Antibody substitutions against a heavy-metal-associated domain-containing protein from Pseudomonadota

Target sequence: MTDGAENKVTLKVEGMTCGHCVGRVQKALDAAPGVISAKVDLDSGTAEISYGAETDIAKLAEIVTESGYPAQAA

Starting antibody Fv, numbered sequentially along each chain: VH: QVQLLESGGGLVQPGGSLRLSCAASGFTFSDYGLSWVRQAPGKGLEWVSGIFPGGGFTYYADSVKGRFTISRDNSKNTLYLQMNSLRAEDTAVYYCARGSEGSLSFSKSGYWGQGTLVTVSS VL: QSVLTQPPSASGTPGQRVTISCSGSSSKFASRYISWYQQLPGTAPKLLIYKNDERPSGVPDRFSGSKSGTSASLAISGLQSEDEADYYCSALDVSTITVVFGGGTKLTVL

Computed backbone of the complex, before any changes:
Amino acid sequence: MTDGAENKVTLKVEGMTCGHCVGRVQKALDAAPGVISAKVDLDSGTAEISYGAETDIAKLAEIVTESGYPAQAA
Amino acid sequence: QVQLLESGGGLVQPGGSLRLSCAASGFTFSDYGLSWVRQAPGKGLEWVSGIFPGGGFTYYADSVKGRFTISRDNSKNTLYLQMNSLRAEDTAVYYCARGSEGSLSFSKSGYWGQGTLVTVSS
Amino acid sequence: QSVLTQPPSASGTPGQRVTISCSGSSSKFASRYISWYQQLPGTAPKLLIYKNDERPSGVPDRFSGSKSGTSASLAISGLQSEDEADYYCSALDVSTITVVFGGGTKLTVL
Repeated sequence: MTDGAENKVTLKVEGMTCGHCVGRVQKALDAAPGVISAKVDLDSGTAEISYGAETDIAKLAEIVTESGYPAQAA
Repeated sequence: QVQLLESGGGLVQPGGSLRLSCAASGFTFSDYGLSWVRQAPGKGLEWVSGIFPGGGFTYYADSVKGRFTISRDNSKNTLYLQMNSLRAEDTAVYYCARGSEGSLSFSKSGYWGQGTLVTVSS
Repeated sequence: QSVLTQPPSASGTPGQRVTISCSGSSSKFASRYISWYQQLPGTAPKLLIYKNDERPSGVPDRFSGSKSGTSASLAISGLQSEDEADYYCSALDVSTITVVFGGGTKLTVL
């Protein structure tokens, strides 16, 4: 028997132009409190995030924006 | 050490234009977001504008949208604010600011210049 | 969510603990990171607290931040005369990617 469903969000992430940019965003999300998993995609300019109760969509958007790439919920 | 030095302030008539500069040193300029924050005499702080490291993403307070343009020249380590259609309420000290530890944008400003005074008066 | 409200003034005596509040008008305030700045007379602002409760290098631990619900607080313990200054809270509005400052609190040390 598992817990309830995961929270998920996709952020639109602007300004990622190379693998280094993706790596910076991925590292910021991997270190963020409450993030279960994150998949950052250069071609679509998105971050798909599964997260728990310790965080929320606005905090995740702020974390990515603070890593140097403007981010908003899609 | 991080240094930010504003220049270009002065007296200007309403409707006039002015360009502020902020010379930066002591850090990899192209890695950081930057902002302008102003303070009218005897008043509180007001964020004016911000720019992301690559220079292609810029944001403005509603009070200055359409009149002010932030830009950066990463080859000269310099931030600019072009101010057009100036009004009396734009009178303020204008600070250049850079993000603090853990921020590559402009949401938290750990390093500030000394400010440059802009006076808009007939 | 674009308005941060602070009391216009606060006071305390040396050695005491004083708190300065910052509140938002939006239900989303609880999910926002709050920063605090000190501005000594005639000087540029200085960052005291970021991410609600973290201190930059060089800021004494007698400055602390907290946040609960629709309110954030800056606490100054062991109050000193040189703490007399204006204090501002600040947040990023993630929907517009703009920064908001509170109106500021003038702290007087009696």

All structures and outcomes here are computed predictions, and none has been checked by experiment.

Mutant 1. Problem: What does light S31→K, in CDR-L1, do to the starting design? Solution: Predicted affinity is about the same, so the start remains the running best. The serine only grazes target D56, A58 and K59, whereas lysine forms a salt bridge with D56 and a backbone hydrogen bond to K59. However, light R32 now sits near the like-charged target K59 and light L92 leaves target E62, which may offset the gains.

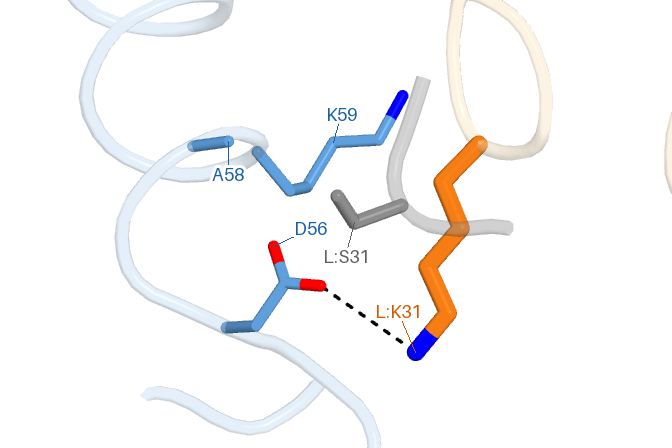
Light S31→K beside target D56, A58 and K59, with the old side chain gray, the new one orange and target residues blue. The close-ups each come from a single predicted structure, whose polar contacts are dashed; the discussion ignores those that don't recur across predictions.

Mutant 2. Problem: How does heavy P53→R, in CDR-H2, fare? Solution: It outperforms the start in silico and becomes the running best. Proline has only marginal contact with target G68, while arginine lies near target R24. Like charges ordinarily repel, so these contacts do not explain the gain.

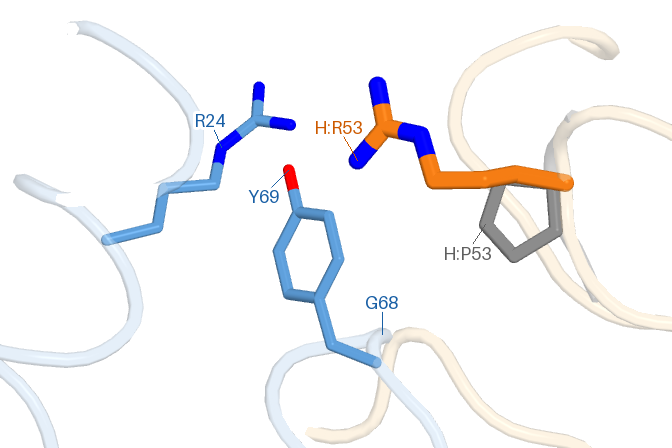
Heavy P53→R with target R24, G68 and Y69.

Mutant 3. Problem: What follows from adding a hydroxyl in CDR-H3 with heavy F106→Y? Solution: Computed binding goes up, and the substitution is carried forward alongside heavy R53. Neither ring makes a lasting contact with the target, so the benefit may be indirect, perhaps through the shape of the loop.

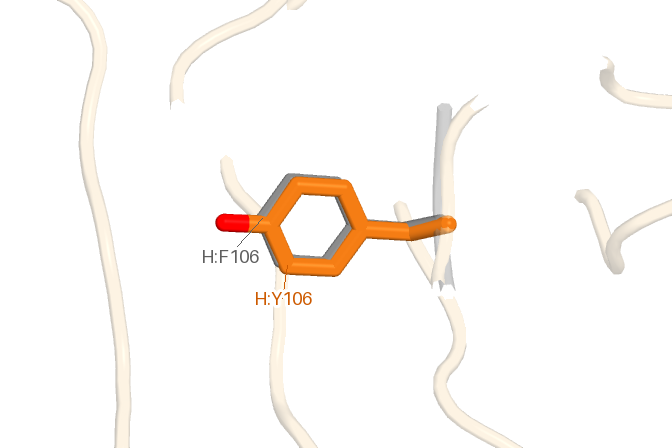
Heavy F106→Y, with no target residue close enough to draw.

Mutant 4. Problem: Where does light Y33→P, in CDR-L1, rank? Solution: It ranks far lower than the running best and is dropped. Tyrosine rests against target K59 and E62, while the mutant cannot be placed reliably on the target. Proline removes that broad ring surface and restricts the backbone, and either could be responsible.

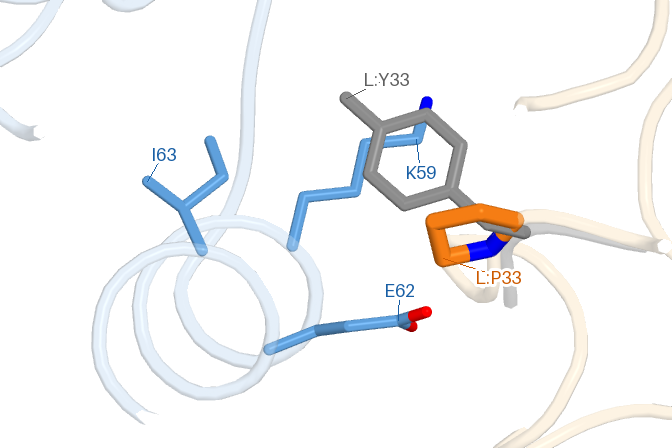
Light Y33→P laid onto the earlier design's pose, with target K59, E62 and I63.

Mutant 5. Problem: What happens when light Y33→R is combined with light S95→D and T96→Y in CDR-L3? Solution: Predicted affinity decreases sharply, and none is kept. In the running best, light Y33 lies against target K59 and E62, light S95 makes a backbone hydrogen bond to target Q72, and light T96 brushes that glutamine. The mutant's binding geometry is uncertain, and the loss cannot be assigned to one substitution.

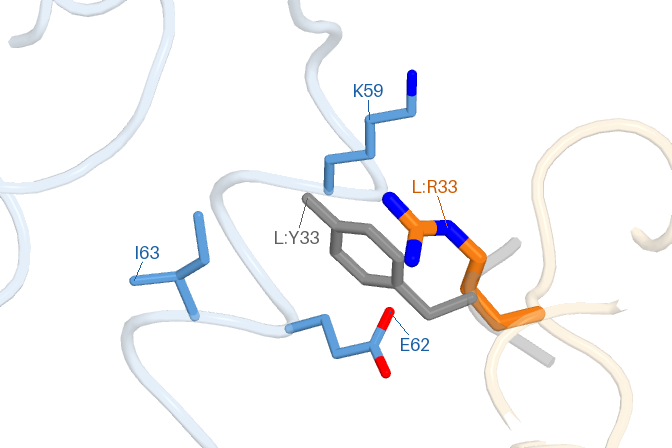
Light Y33→R with target K59, E62 and I63.

Mutant 6. Problem: What is the effect of heavy F52→P in CDR-H2? Solution: The mutant underperforms severely in silico, so heavy F52 stays. Its ring covers target T65, G68 and P70, and no dependable complex emerges with proline. That patch of small residues and exposed backbone probably suits a flat hydrophobic side chain, though proline may also distort the loop.

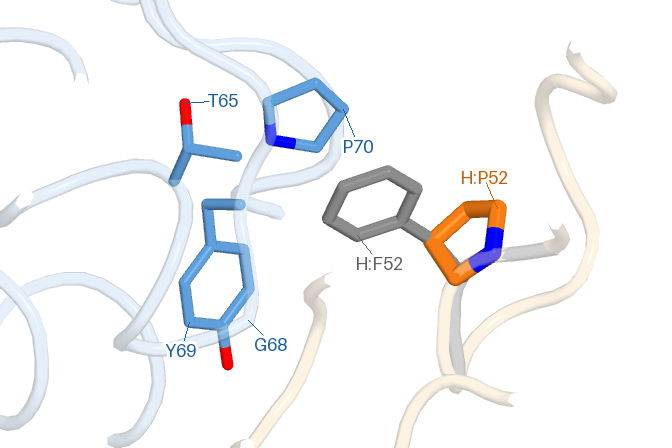
Heavy F52→P laid onto the earlier design's pose, with target T65, G68, Y69 and P70.

Mutant 7. Problem: How do heavy G102→M in CDR-H3, light Y33→V and light L92→S in CDR-L3 act together? Solution: Computed binding goes down steeply, and the set is discarded. Beforehand, heavy G102 skims target E66, both light residues press on target E62, and light Y33 also meets target K59. The mutant has no trustworthy pose. Smaller side chains may strip packing from target E62, or the heavy loop may need glycine's flexibility.

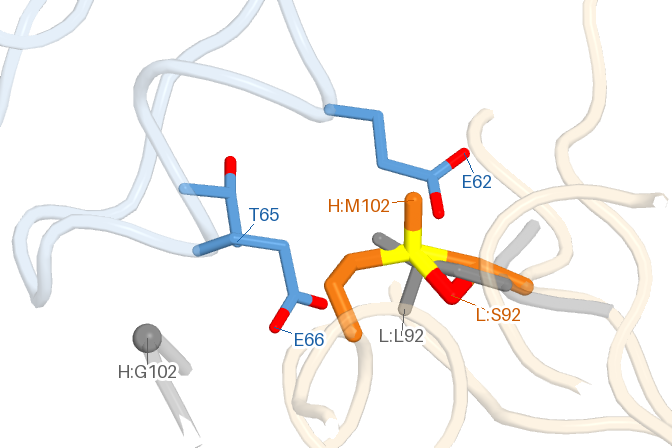
Heavy G102→M and light L92→S laid onto the earlier design's pose, with target E62, T65 and E66.

Mutant 8. Problem: What comes of light I97→V in CDR-L3? Solution: Predicted affinity decreases, and isoleucine is retained. It packs against target P70 and Q72, whereas valine, one carbon smaller, scarcely reaches target T65 and Q72. This position seems to need enough length to span the gap.

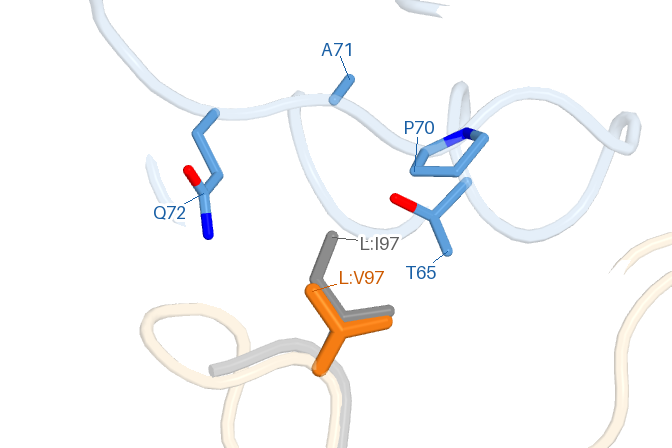
Light I97→V with target T65, P70, A71 and Q72.

Mutant 9. Problem: How does light Y33→F compare with the running best? Solution: It ranks about level and is not adopted. Phenylalanine sits against target K59 and E62 just as tyrosine does. This suggests that the hydroxyl is dispensable and the ring does the work, probably against the hydrocarbon portions of those charged side chains.

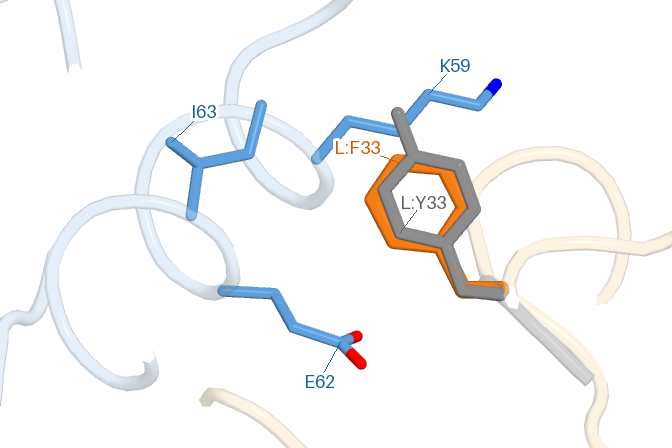
Light Y33→F with target K59, E62 and I63.

Mutant 10. Problem: What does light S31→F do in CDR-L1? Solution: Computed binding goes down by a wide margin, so serine stays. Its faint contacts with target D56, A58 and K59 give way to no consistent contact at all. A bulky nonpolar ring may suit this charged edge less well than serine or flexible lysine, but the lost contacts alone do not explain so large a drop.

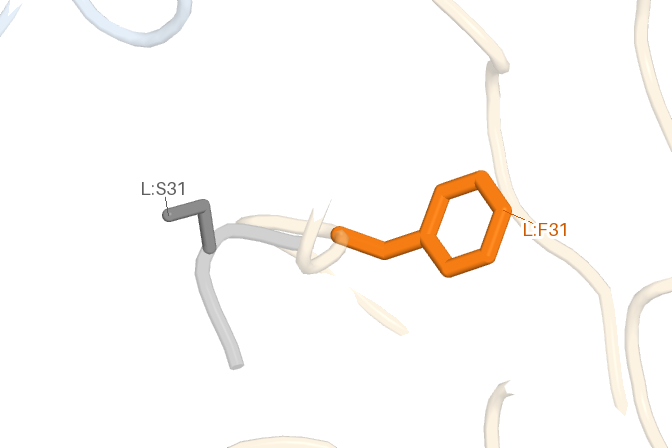
Light S31→F, with the old binder laid onto the new pose and no target residue close enough to draw.

Mutant 11. Problem: What results from heavy S105→G and K108→T in CDR-H3, together with light Y33→P? Solution: The mutant ranks far lower and is set aside. In the running best, both heavy residues touch target E66, heavy K108 forms a salt bridge with it, and light Y33 meets target K59 and E62. The new contacts cannot be modelled with confidence. Light Y33→P is very damaging alone, so this result says little about the heavy substitutions.

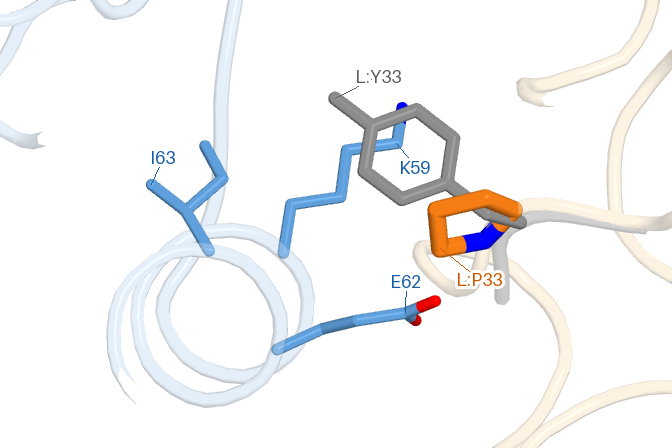
Light Y33→P laid onto the earlier design's pose, with target K59, E62 and I63.

Mutant 12. Problem: What results from heavy S105→G and K108→R, together with light I97→M? Solution: Predicted affinity increases, and all three enter the running best. Heavy G105 replaces serine's packing on target E66 with a backbone hydrogen bond. Heavy R108 still leans on E66, but the salt bridge moves to target E62. Light M97 keeps target P70 and Q72 and adds T65 and A71, as suits a longer, flexible side chain. Elsewhere, light V94 gains a backbone hydrogen bond to target Q72, while heavy Y59 and S103 lose contacts with target P70 and E66, respectively. No single substitution can be credited.

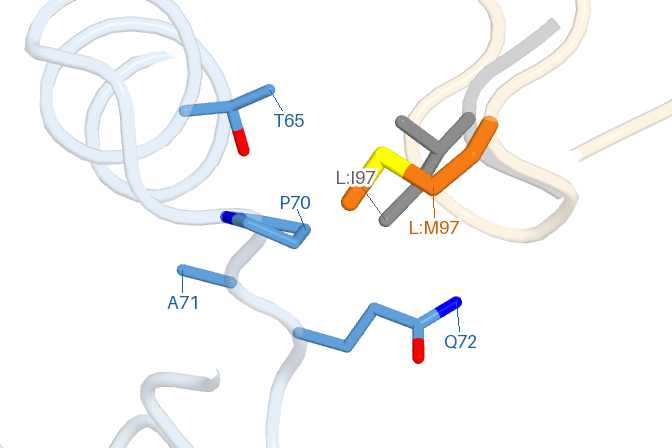
Light I97→M with target T65, P70, A71 and Q72.

Mutant 13. Problem: How does the design respond to heavy F57→S in CDR-H2? Solution: Computed binding is essentially unchanged, and phenylalanine is kept. The ring lies over target E14, G15 and P70, while serine hydrogen-bonds to E14. A polar contact apparently compensates for the lost packing.

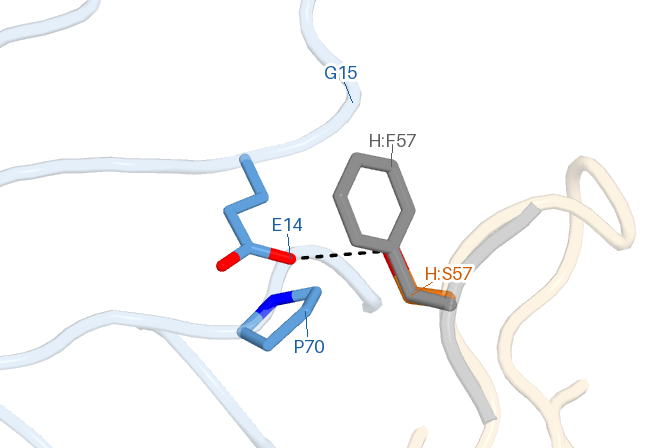
Heavy F57→S with target E14, G15 and P70.

Mutant 14. Problem: What is the effect of heavy G105→E? Solution: It greatly underperforms the running best in silico and is rejected. Glycine makes a backbone hydrogen bond to target E66, but with glutamate no reliable bound arrangement is found. Repulsion from target E62 and E66 is a plausible cause, as is crowding where the loop approaches the helix.

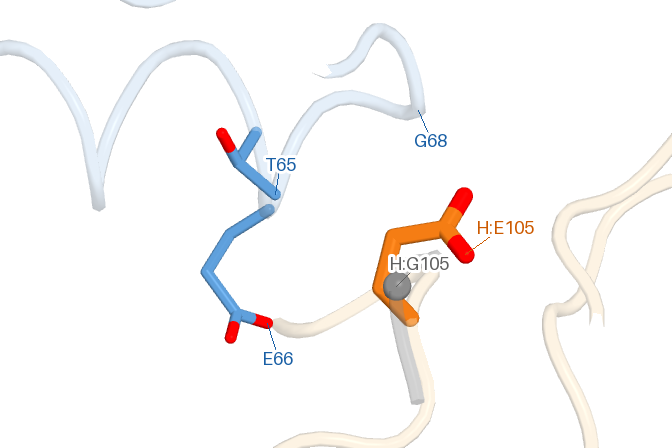
Heavy G105→E with target T65, E66 and G68.

Mutant 15. Problem: Where does heavy G99→P, at the start of CDR-H3, rank? Solution: It roughly ties with the running best, which stays as it is. Neither residue engages the target steadily. Target E66 gains a hydrogen bond from heavy S103 and loses the backbone one from heavy G105, possibly an even exchange.

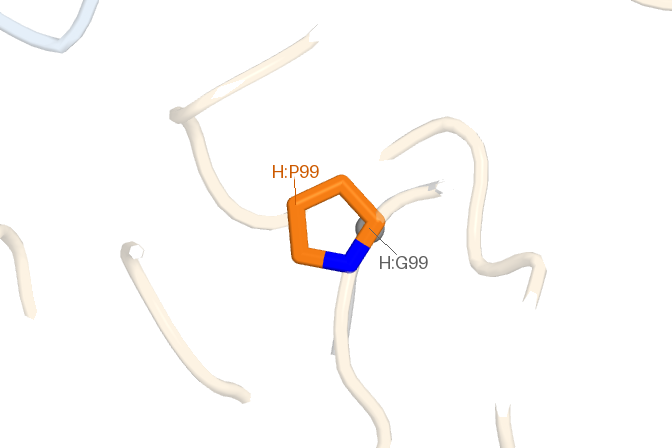
Heavy G99→P, with no target residue close enough to draw.

Mutant 16. Problem: How do heavy L104→H (CDR-H3), light A30→W (CDR-L1) and light V94→Y (CDR-L3) fare together? Solution: Predicted affinity decreases greatly, and none is carried forward. Heavy L104 nestles against target R24 and S67 and bonds backbone to backbone with E66. Light V94 fits against target A58, A61 and E62, with a backbone hydrogen bond to Q72, while light A30 just reaches target K59. The mutant cannot be confidently positioned. The new rings may crowd a close fit, but their effects cannot be separated.

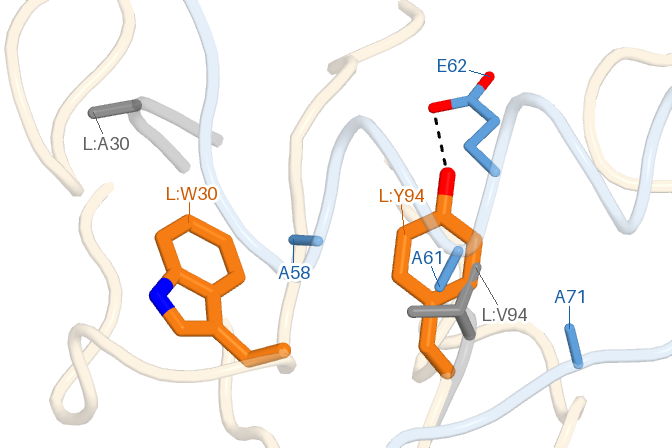
Light V94→Y and A30→W with target A58, A61, E62 and A71.

Mutant 17. Problem: What happens with heavy F57→S, G105→R and R108→K? Solution: The mutant ranks far lower, leaving the running best in place. Heavy R105 forms salt bridges with target E62 and E66, but heavy K108 loses arginine's hold on both, and heavy L104 and S107 lose their hydrogen bonds to E66. Light S31 also loses its bond to target D56, although new hydrogen bonds appear to target E14, K59 and E62. Heavy S57 again trades packing for a bond to E14. Since that substitution is neutral alone, disruption of CDR-H3 is the likelier cause.

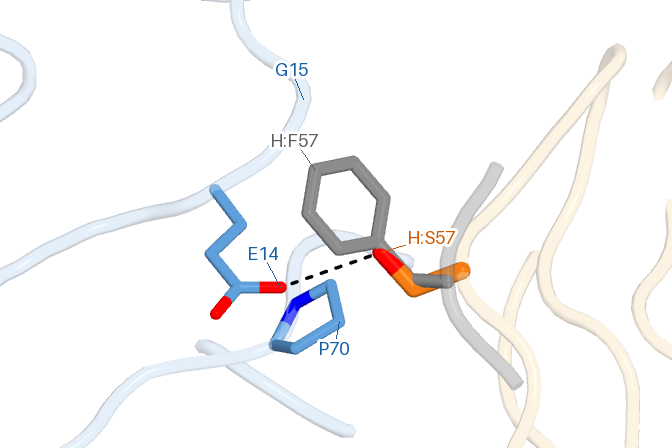
Heavy F57→S with target E14, G15 and P70.

Mutant 18. Problem: What do heavy R53→P, heavy R108→Y and light S95→T do in combination? Solution: Computed binding goes down, and the mutant is not kept. Heavy R53, by now resting on target Y69 and still near R24, gives way to proline against target G68. Heavy Y108 still touches target E66 but cannot form the salt bridge with E62. Target E66 also loses its bond to heavy G105 and gains others to heavy S103 and S107. Light T95 preserves the backbone bond to target Q72. The reversal of mutant 2 and the lost salt bridge may both contribute.

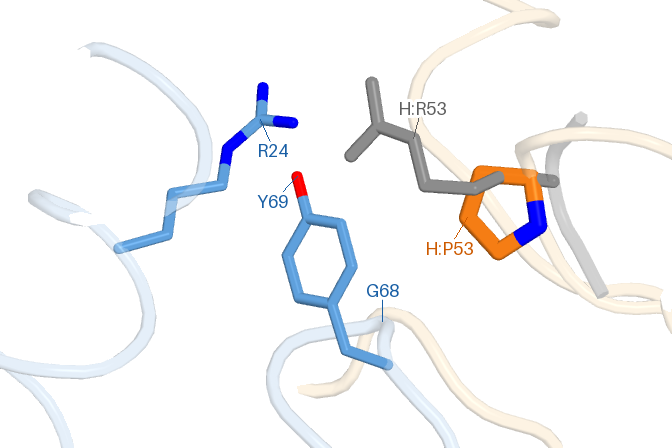
Heavy R53→P with target R24, G68 and Y69.

The overall best is mutant 12, which ranks far higher than the start and has a confidently predicted interface. It carries heavy P53→R, S105→G, F106→Y and K108→R, plus light I97→M.

Final sequence: VH: QVQLLESGGGLVQPGGSLRLSCAASGFTFSDYGLSWVRQAPGKGLEWVSGIFRGGGFTYYADSVKGRFTISRDNSKNTLYLQMNSLRAEDTAVYYCARGSEGSLGYSRSGYWGQGTLVTVSS VL: QSVLTQPPSASGTPGQRVTISCSGSSSKFASRYISWYQQLPGTAPKLLIYKNDERPSGVPDRFSGSKSGTSASLAISGLQSEDEADYYCSALDVSTMTVVFGGGTKLTVL

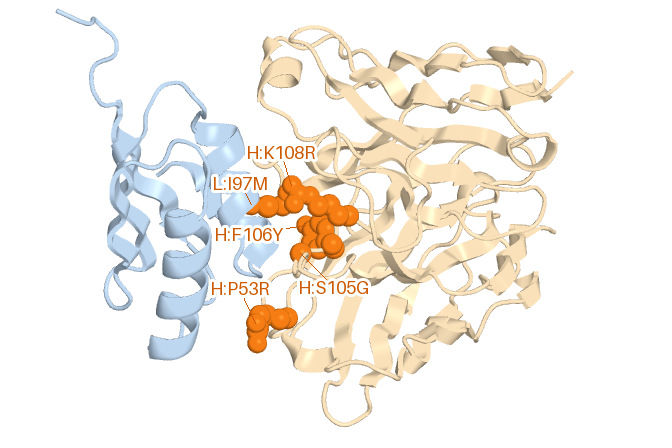
The whole final complex, with the target pale blue, the binder pale orange and side chains that differ from the start as orange spheres.

The predictions favor a binder that grips the target helix bearing E62 and E66 and covers the neighboring stretch through P70 and Q72. In CDR-H3, that means hydrogen bonds to target E66 from heavy L104, G105 and S107, a small residue at heavy 105, and a positive side chain at heavy 108. Aromatic rings are favored at heavy 52 and at light 33, where tyrosine and phenylalanine serve about equally. Light 97 does best with a long hydrophobic side chain, while light L92 and V94 supply aliphatic packing and light V94 and S95 make backbone bonds to target Q72. Heavy 57 accepts a ring or a small hydrogen-bonding residue. Heavy R53 and Y106 each raise predicted affinity, for reasons the contacts leave unclear.

The predictions disfavor proline at heavy 52 or light 33, phenylalanine at light 31, valine at light 97 and glutamate at heavy 105. They also caution against adding salt bridges at the expense of the hydrogen bonds around target E66.